Researcher: An arginine on a helix lies at the heart of this site, on a UspA domain-containing protein from Actinomycetota.

The target sequence is MMNRIFVAVDDSSPALAAATFAIRLVLEQPAELHFVTINEPGRDSDIILRYVSSLAADAGVAASVEKCDGDHPFDALLVAAQLWKADLIIMGRSDMRRPGQPYVGSQTEHLLEFTHLPVLVVPDPEKSPQ

The starting antibody Fv is VH: QVQLQESGPGLVAPSQSLSITCTVSGFSLTSSLINWVRQPPGKGLEWLGMISSRGNTYYNSALKSRLSISKDNSKSQVFLKMNSLHTDDTARYYCARDENLFMQYWGQGTTLTVSS VL: DIVLTQSPASLSASVGETVTITCRASGNIYSSLAWYQQKQGKSPQLLVYYASNLADGVPSRFSGSGSGTQYSLKINSLQPEDFGSYYCQHVSYQYVTFGGGTKLEIK

Predicted starting complex, target first:
């Protein structure tokens, strides 16, 4: 049973799909929900976190948030997940896309290579076949 | 170390305009959200607005028509401007930096008195 | 927009007592609430975030609790440095709101 769900988000469609999926998961099976974004210059990280927190609240789900700083943002993300004692990492396929080709991006590949946690990768619902 | 410091005119006549500057150090405005909050004498805290790292602005709806927030990232400065001042605008004015949605770092504030 | 109502507006207590301050929201805020302490003449300081997490350096005699529309700040075994004003705060997507405040005075 996944009790502590750590969601990496940004302002992209796949990341918002990941947030929405995580919220639906918590509605089905109660768990602690934590949204994390990488704090980079030129990105409105605080606004991103406020937005996903409001999506959770509108759905009736409590969630906490975190900004990750650092020179190596994905390593900082993994450390944050460990410190928060996550059971599951959820993220979107927010990589460079080529038409007609399924692709797990280099950031996702980096995370998968170095984490001991289960990782759920949520595809962009606009591009997913049903 | 994170620091914020407000500076302003101190005393302004009614109907004139206010400009208060928040000077920051120990962090970059390109990666931080800054709030403006005021406190009239003997009263509670009132949120005025905020400016995001990208420069998007959000305002208290009751004051929106009179407020303007801007910044200069290279000078590490955030500016609060308020037009058409009333005596009710007499207050201590603070800037504060968010840490994970909540205002962890505050300036010491600057007092504005609106009096004829 | 969400309105926060604090009670009591003022409270007198002695050193060593335990006090509770409440913050009531006009709608469910899902623990998106913080508590601030303001000593006279000083800037506010964050005490509690996300309803129940203590900010760094805050003594363990402070605790936050609540959910939905009702939240509380409890101060066990009051110390002389605890007297001052307390504010709850809600953060929404594009706005922030504060409660009216509670002044905690020495009896």
């Amino acid at each position: 049973m996944m009790n502590r769900i750590f969601v990496a988000v940004d302002d992209s469609s796949p990341a918002l799909a990941a947030a929405t999926f995580a919220i639906r998961l918590v509605l089905e099976q109660p768990a602690e929900l934590h949204f994390v974004t990488i704090n980079e210059p030129g990105r409105d990280s605080d606004i991103i976190l406020r937005y996903v927190s409001s999506l959770a609240a509108d759905a009736g789900v409590a969630a906490s948030v975190e900004k990750c700083d650092g020179d190596h943002p994905f390593d900082a993300l993994l450390v944050a997940a460990q410190l928060w004692k996550a059971d599951l990492i959820i993220m979107g396929r927010s990589d460079m896309r080529r038409p007609g080709q399924p692709y797990v991006g280099s950031q996702t590949e980096h995370l998968l290579e170095f984490t001991h946690l289960p990782v759920l990768v949520v595809p962009d619902p606009e591009k997913s076949p049903q | 170390q994170v620091q914020l410091q407000e500076s302003g005119p101190g005393l302004v006549a009614p109907s004139q305009s206010l400009s208060i500057t928040c000077t920051v150090s120990g962090f970059s405005l390109t990666s931080s959200l800054i709030n403006w909050v005021r406190q009239p004498p003997g009263k509670g805290l009132e949120w005025l607005g905020m400016i995001s790292s990208r420069g998007n602005t959000y305002y208290n709806s009751a004051l929106k028509s009179r407020l303007s927030i801007s910044k200069d990232n290279s000078k590490s400065q955030v500016f609060l401007k308020m037009n058409s001042l009333h005596t009710d605008d007499t207050a201590r004015y603070y800037c504060a930096r968010d840490e994970n949605l909540f205002m962890q770092y505050w300036g010491q504030g600057t007092t504005l008195t609106v009096s004829s | 927009d969400i309105v926060l109502t604090q009670s009591p507006a003022s409270l007198s207590a002695s050193v060593g007592e335990t006090v509770t301050i409440t913050c009531r929201a006009s709608g469910n805020i899902y623990s998106s609430l913080a508590w601030y302490q303001q000593k006279q003449g000083k800037s506010p300081q964050l005490l509690v975030y996300y309803a129940s997490n203590l900010a760094d350096g805050v003594p363990s005699r402070f605790s936050g609790s609540g959910s939905g529309t009702q939240y509380s700040l409890k101060i066990n075994s009051l110390q002389p440095e605890d007297f001052g004003s307390y504010y709850c705060q809600h953060v929404s997507y594009q706005y922030v709101t504060f409660g009216g405040g509670t002044k905690l005075e020495i009896k």

How do they meet?

Modeller: Every structure and binding outcome here comes from computation rather than measurement. HC and LC mark the antibody's heavy and light chains, unprefixed residues are the target's, and numbering runs sequentially along each chain. That arginine, R50, forms a salt bridge with HC D98 amid hydrophobic side chains from both chains. Nearby, D44 takes hydrogen bonds from CDR-H2.

Researcher: What happens in the first round, with HC S52R and LC S92W?

Modeller: The pair ranks far lower than the start. HC S52 hydrogen-bonds to D44 and touches I47, while the LC S92 backbone bonds to R50. The variant cannot be placed reliably, so crowding by the larger side chains is only an inference.

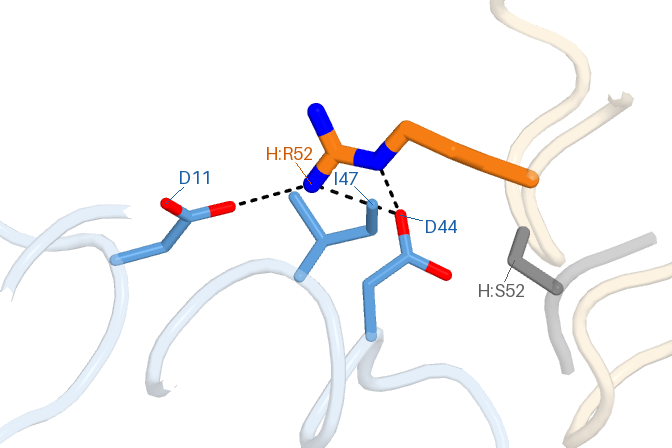
HC S52R, with the old side chain gray, the new one orange, and target D44 and I47 blue. Each close-up shows one of several predicted models, with close polar atoms joined by dashes; only those that persist from model to model count as bonds in the text.

Researcher: And HC R54K with HC N100L?

Modeller: They are predicted to impair binding severely. HC R54 lies along G42, R43 and D44, and HC N100 hydrogen-bonds to the K67 backbone. Lysine keeps the charge and leucine removes a polar side chain, but no dependable structure shows which matters.

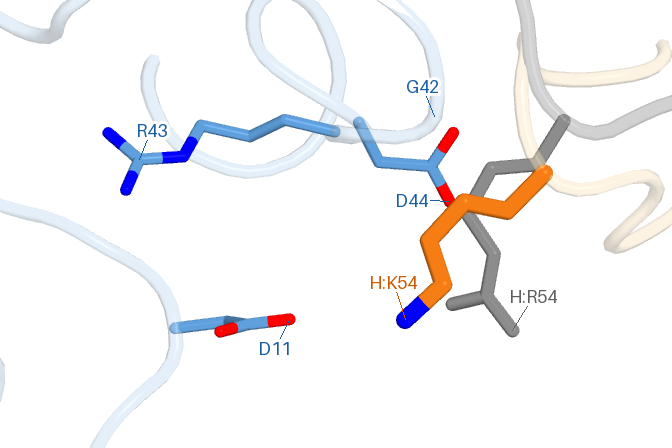
HC R54K beside G42, R43 and D44.

Researcher: What about LC Y30N, in CDR-L1?

Modeller: It is predicted to improve binding and becomes the working design. Tyrosine touches A57, G60 and A62; asparagine trades A62 for V61. Elsewhere, HC R54 gains a hydrogen bond to the G42 backbone, and HC N100 meets E66. A compact polar residue may fit better where the target helix ends.

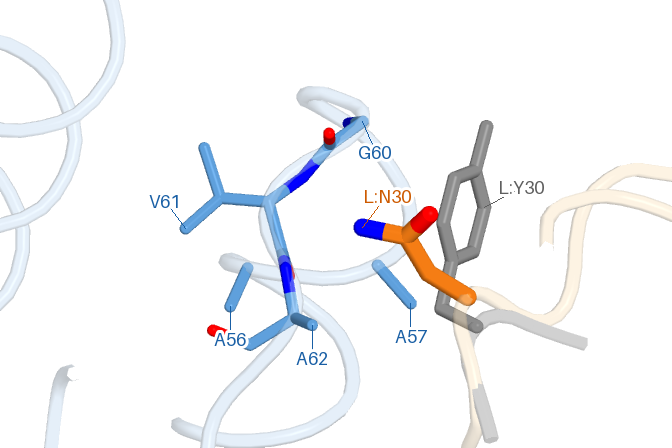
LC Y30N beside A57, G60, V61 and A62.

Researcher: How do HC D98N and LC Y93K fare?

Modeller: Far lower in rank than the working design, with no trustworthy placement. Neutralizing HC D98 removes possible repulsion from D46, but also the charge that pairs with R50. Lysine replaces a ring lying against I47, R50 and Y51, and might repel that arginine.

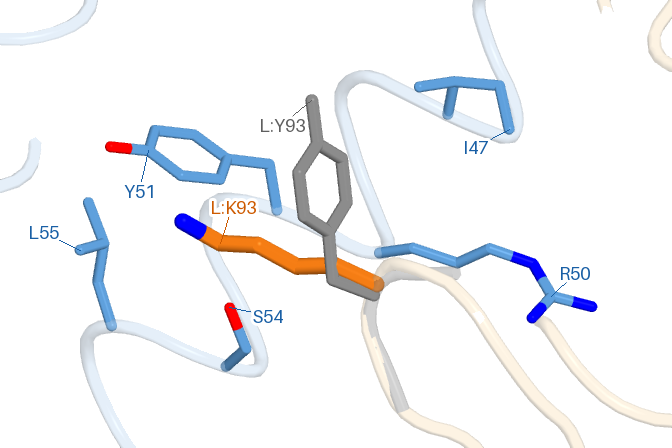
LC Y93K overlaid on the earlier pose, near I47, R50 and Y51.

Researcher: And LC Y93H alone?

Modeller: This substitution is predicted to destabilize the complex greatly. Its new contacts are uncertain, but the smaller, more polar ring probably covers the helix around R50 less well than tyrosine.

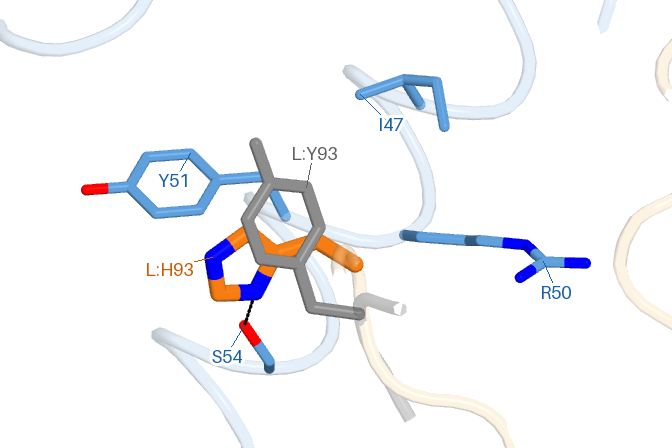
LC Y93H beside I47, R50, Y51 and S54.

Researcher: What comes of HC L33F with HC S52N?

Modeller: Binding is predicted to be sharply impaired. HC L33 rests against D46 and I47, and HC S52 bonds to D44. Both replacements are bigger and may not fit, though the model settles on no clear arrangement.

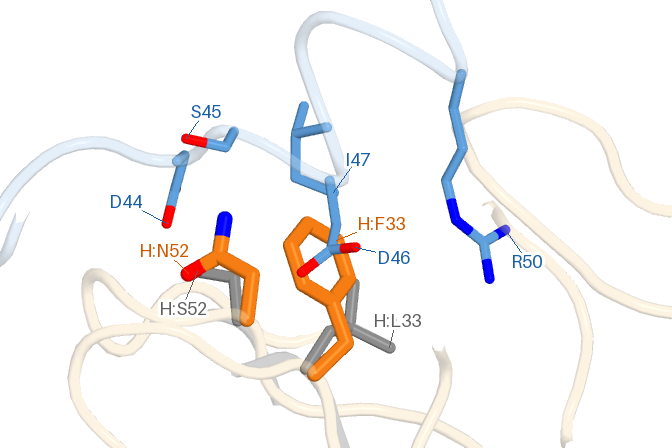
HC L33F and HC S52N overlaid on the earlier pose, near D44, D46 and I47.

Researcher: And HC L33N with HC N100S?

Modeller: That also ranks far lower, its geometry unresolved. Asparagine offers I47 less hydrophobic surface, and serine may be too short to reach E66 and K67 as HC N100 does. Either could be responsible.

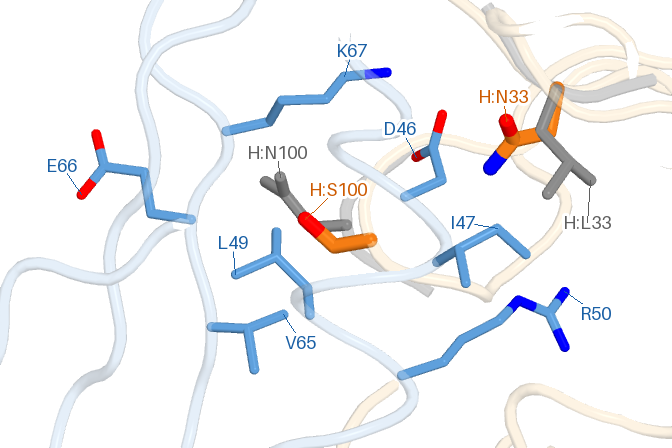
HC L33N and HC N100S overlaid on the earlier pose, near D46, I47, E66 and K67.

Researcher: What do HC S53R and HC Y58Q do?

Modeller: They are predicted to destabilize the complex heavily. HC S53 hydrogen-bonds to D44 and the R43 backbone, while HC Y58 covers I47. Arginine may crowd the loop and glutamine may expose I47, but there is no credible structure to check.

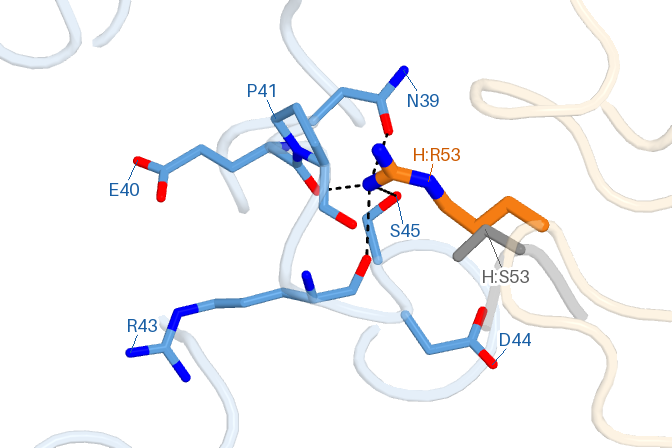
HC S53R beside N39, R43 and D44.

Researcher: How about HC R54S with LC S92G?

Modeller: The pair ranks higher, and both carry forward. HC S54 gives up arginine's contacts with G42 and R43, but keeps the backbone hydrogen bond to D44 and adds one from its hydroxyl. LC G92 retains its backbone bond to R50, and LC Y95 gains one, perhaps because glycine lets CDR-L3 adjust. The credit cannot be divided.

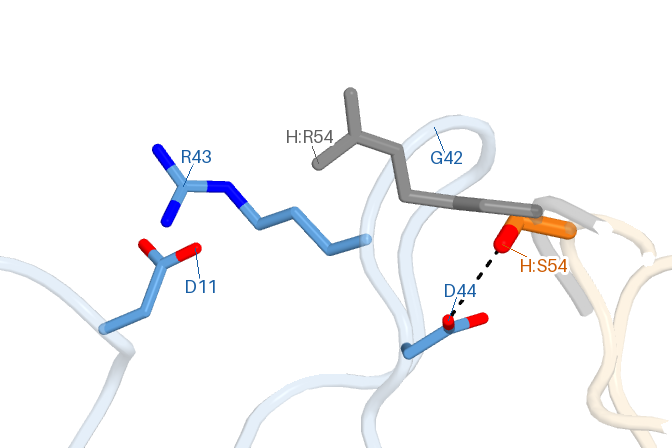
HC R54S beside G42, R43 and D44.

Researcher: And LC N30Y with LC Y93H?

Modeller: Together they are predicted to impair binding greatly. The restored tyrosine lacks the hydrogen bond LC N30 now makes to the A57 backbone. Histidine keeps R50 and Y51 but loses I47, and LC Y95 loses its bond to R50. This agrees with both single-substitution rounds.

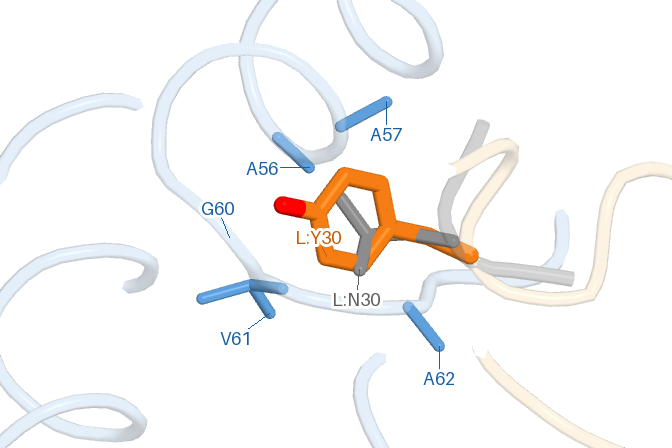
LC N30Y beside A57, G60, V61 and A62.

Researcher: What follows from HC S52L and HC S53D?

Modeller: The design ranks lower. Leucine touches D44 and I47 but has no hydroxyl to donate a hydrogen bond. Aspartate loses serine's bond to the R43 backbone and brings negative charge near D44 and D46, which probably repel it.

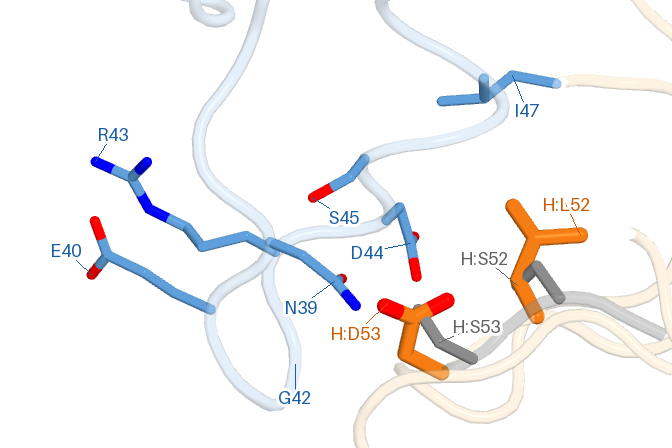
HC S53D and HC S52L beside R43, D44 and I47.

Researcher: And LC S32N with LC V96T?

Modeller: These are predicted to stabilize the complex, and both join the working design. LC S32 only grazes the target's S53, whereas the longer asparagine hydrogen-bonds to it. LC V96 hardly reaches R50, whereas threonine, similar in shape, bonds to it through a hydroxyl. Either new bond, or both, could explain the gain.

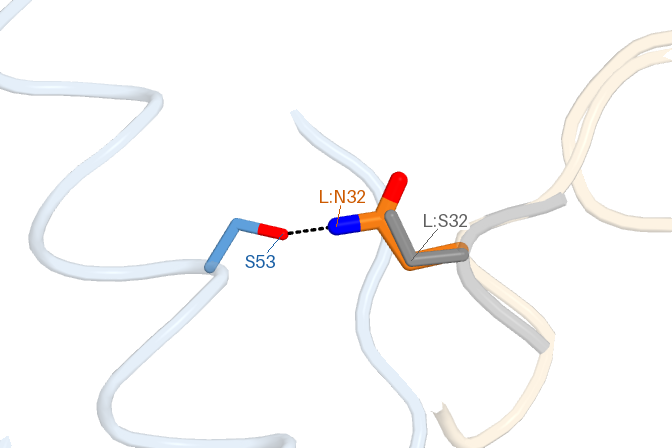
LC S32N beside target S53.

Researcher: What about HC S52T and HC S54D?

Modeller: Predicted binding is impaired. Threonine preserves the hydrogen bond to D44, but aspartate loses both that HC S54 makes and sets like charges together. Repulsion is a plausible cause, although HC L33 also loses touch with I47.

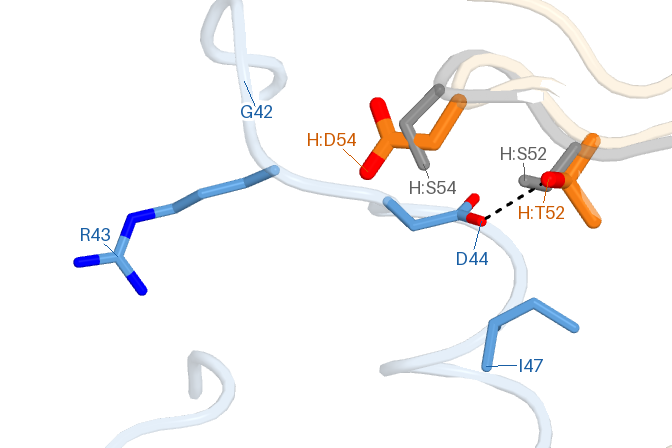
HC S54D and HC S52T beside R43, D44 and I47.

Researcher: And HC N56K with LC Y93W?

Modeller: They rank about the same, so the working design stays. Lysine turns a hydrogen bond with D44 into a salt bridge. Tryptophan keeps R50 and Y51 but loses I47 and a backbone bond to the target's S54. The effects may cancel, or both may be small.

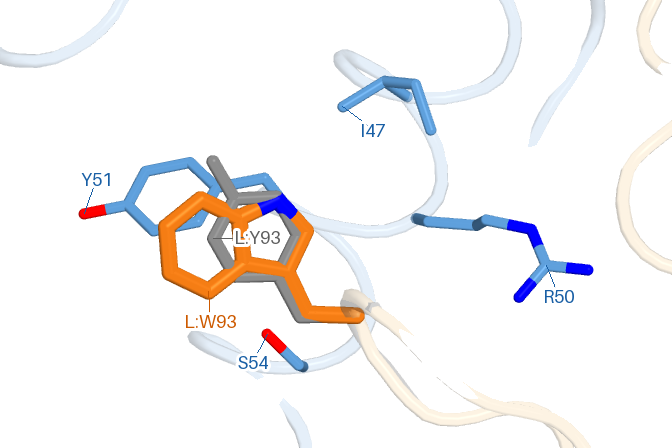
LC Y93W beside I47, R50, Y51 and S54.

Researcher: How do LC V91Y and LC G92D compare?

Modeller: They are predicted to destabilize the complex. Both keep their R50 contacts, while tyrosine adds a hydrogen bond to the target's S53 and aspartate one to its S54. Those gains do not explain the result. HC N100 loses E66 and LC N30 loses V61 and A62, so the added bulk may shift the fit.

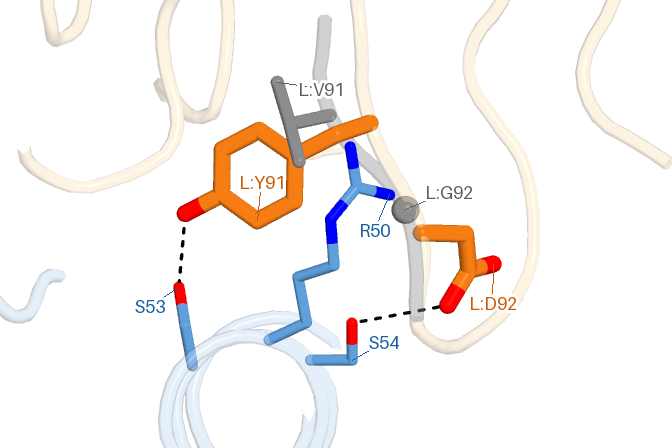
LC V91Y and LC G92D beside target R50, S53 and S54.

Researcher: And HC S53Y with HC L101M?

Modeller: This pair ranks far lower. Methionine touches L49, R50 and V65 just as leucine does. Tyrosine swaps serine's side-chain bonds to R43 and D44 for bonds to D46 and K67. Meanwhile HC S31 loses its backbone bonds to N39 and K67, and HC S52 loses I47, suggesting that the ring displaces its neighbours.

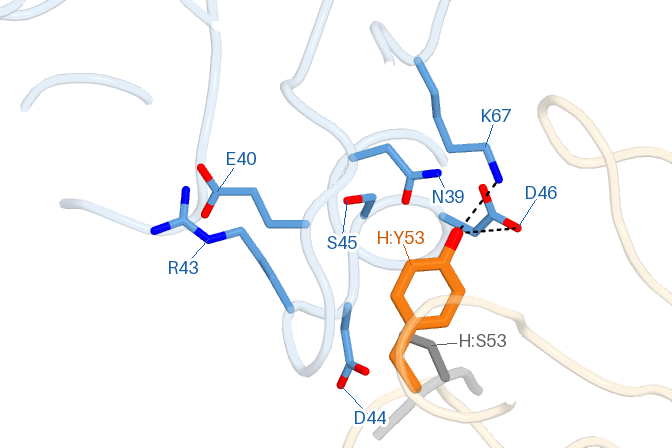
HC S53Y beside N39, R43, D44, D46 and K67.

Researcher: Which design is best overall?

Modeller: The one carrying HC R54S with LC Y30N, S32N, S92G and V96T. It ranks far higher than the start, and its interface is confidently predicted.

Its sequence is VH: QVQLQESGPGLVAPSQSLSITCTVSGFSLTSSLINWVRQPPGKGLEWLGMISSSGNTYYNSALKSRLSISKDNSKSQVFLKMNSLHTDDTARYYCARDENLFMQYWGQGTTLTVSS VL: DIVLTQSPASLSASVGETVTITCRASGNINSNLAWYQQKQGKSPQLLVYYASNLADGVPSRFSGSGSGTQYSLKINSLQPEDFGSYYCQHVGYQYTTFGGGTKLEIK

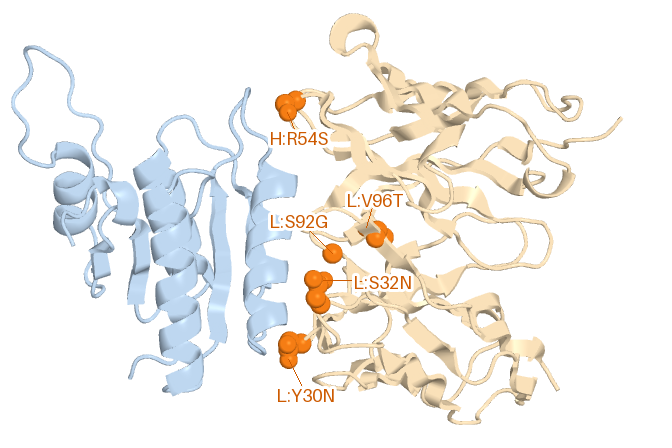
The final complex, with the target pale blue, the antibody pale orange and the substituted side chains as orange spheres.

Researcher: So what does this target want from a binder?

Modeller: The predictions favor small hydrogen-bond donors around D44, with serines at HC 52, 53 and 54 and asparagine, or perhaps lysine, at HC 56. HC L33 and HC Y58 give I47 hydrophobic cover. Around R50, they favor an acid at HC 98, hydrophobic residues at HC 101 and LC 91, and a large aromatic at LC 93, with LC G92 and LC T96 supplying hydrogen bonds. Asparagines at LC 30 and 32 suit the rest of that helix.

They argue against acids beside D44, extra bulk at HC 52 and 53 or LC 91 and 92, and histidine at LC 93. Only the preferences at LC 30 and 93 rest on single substitutions; the others are inferred from pairs and their modelled contacts.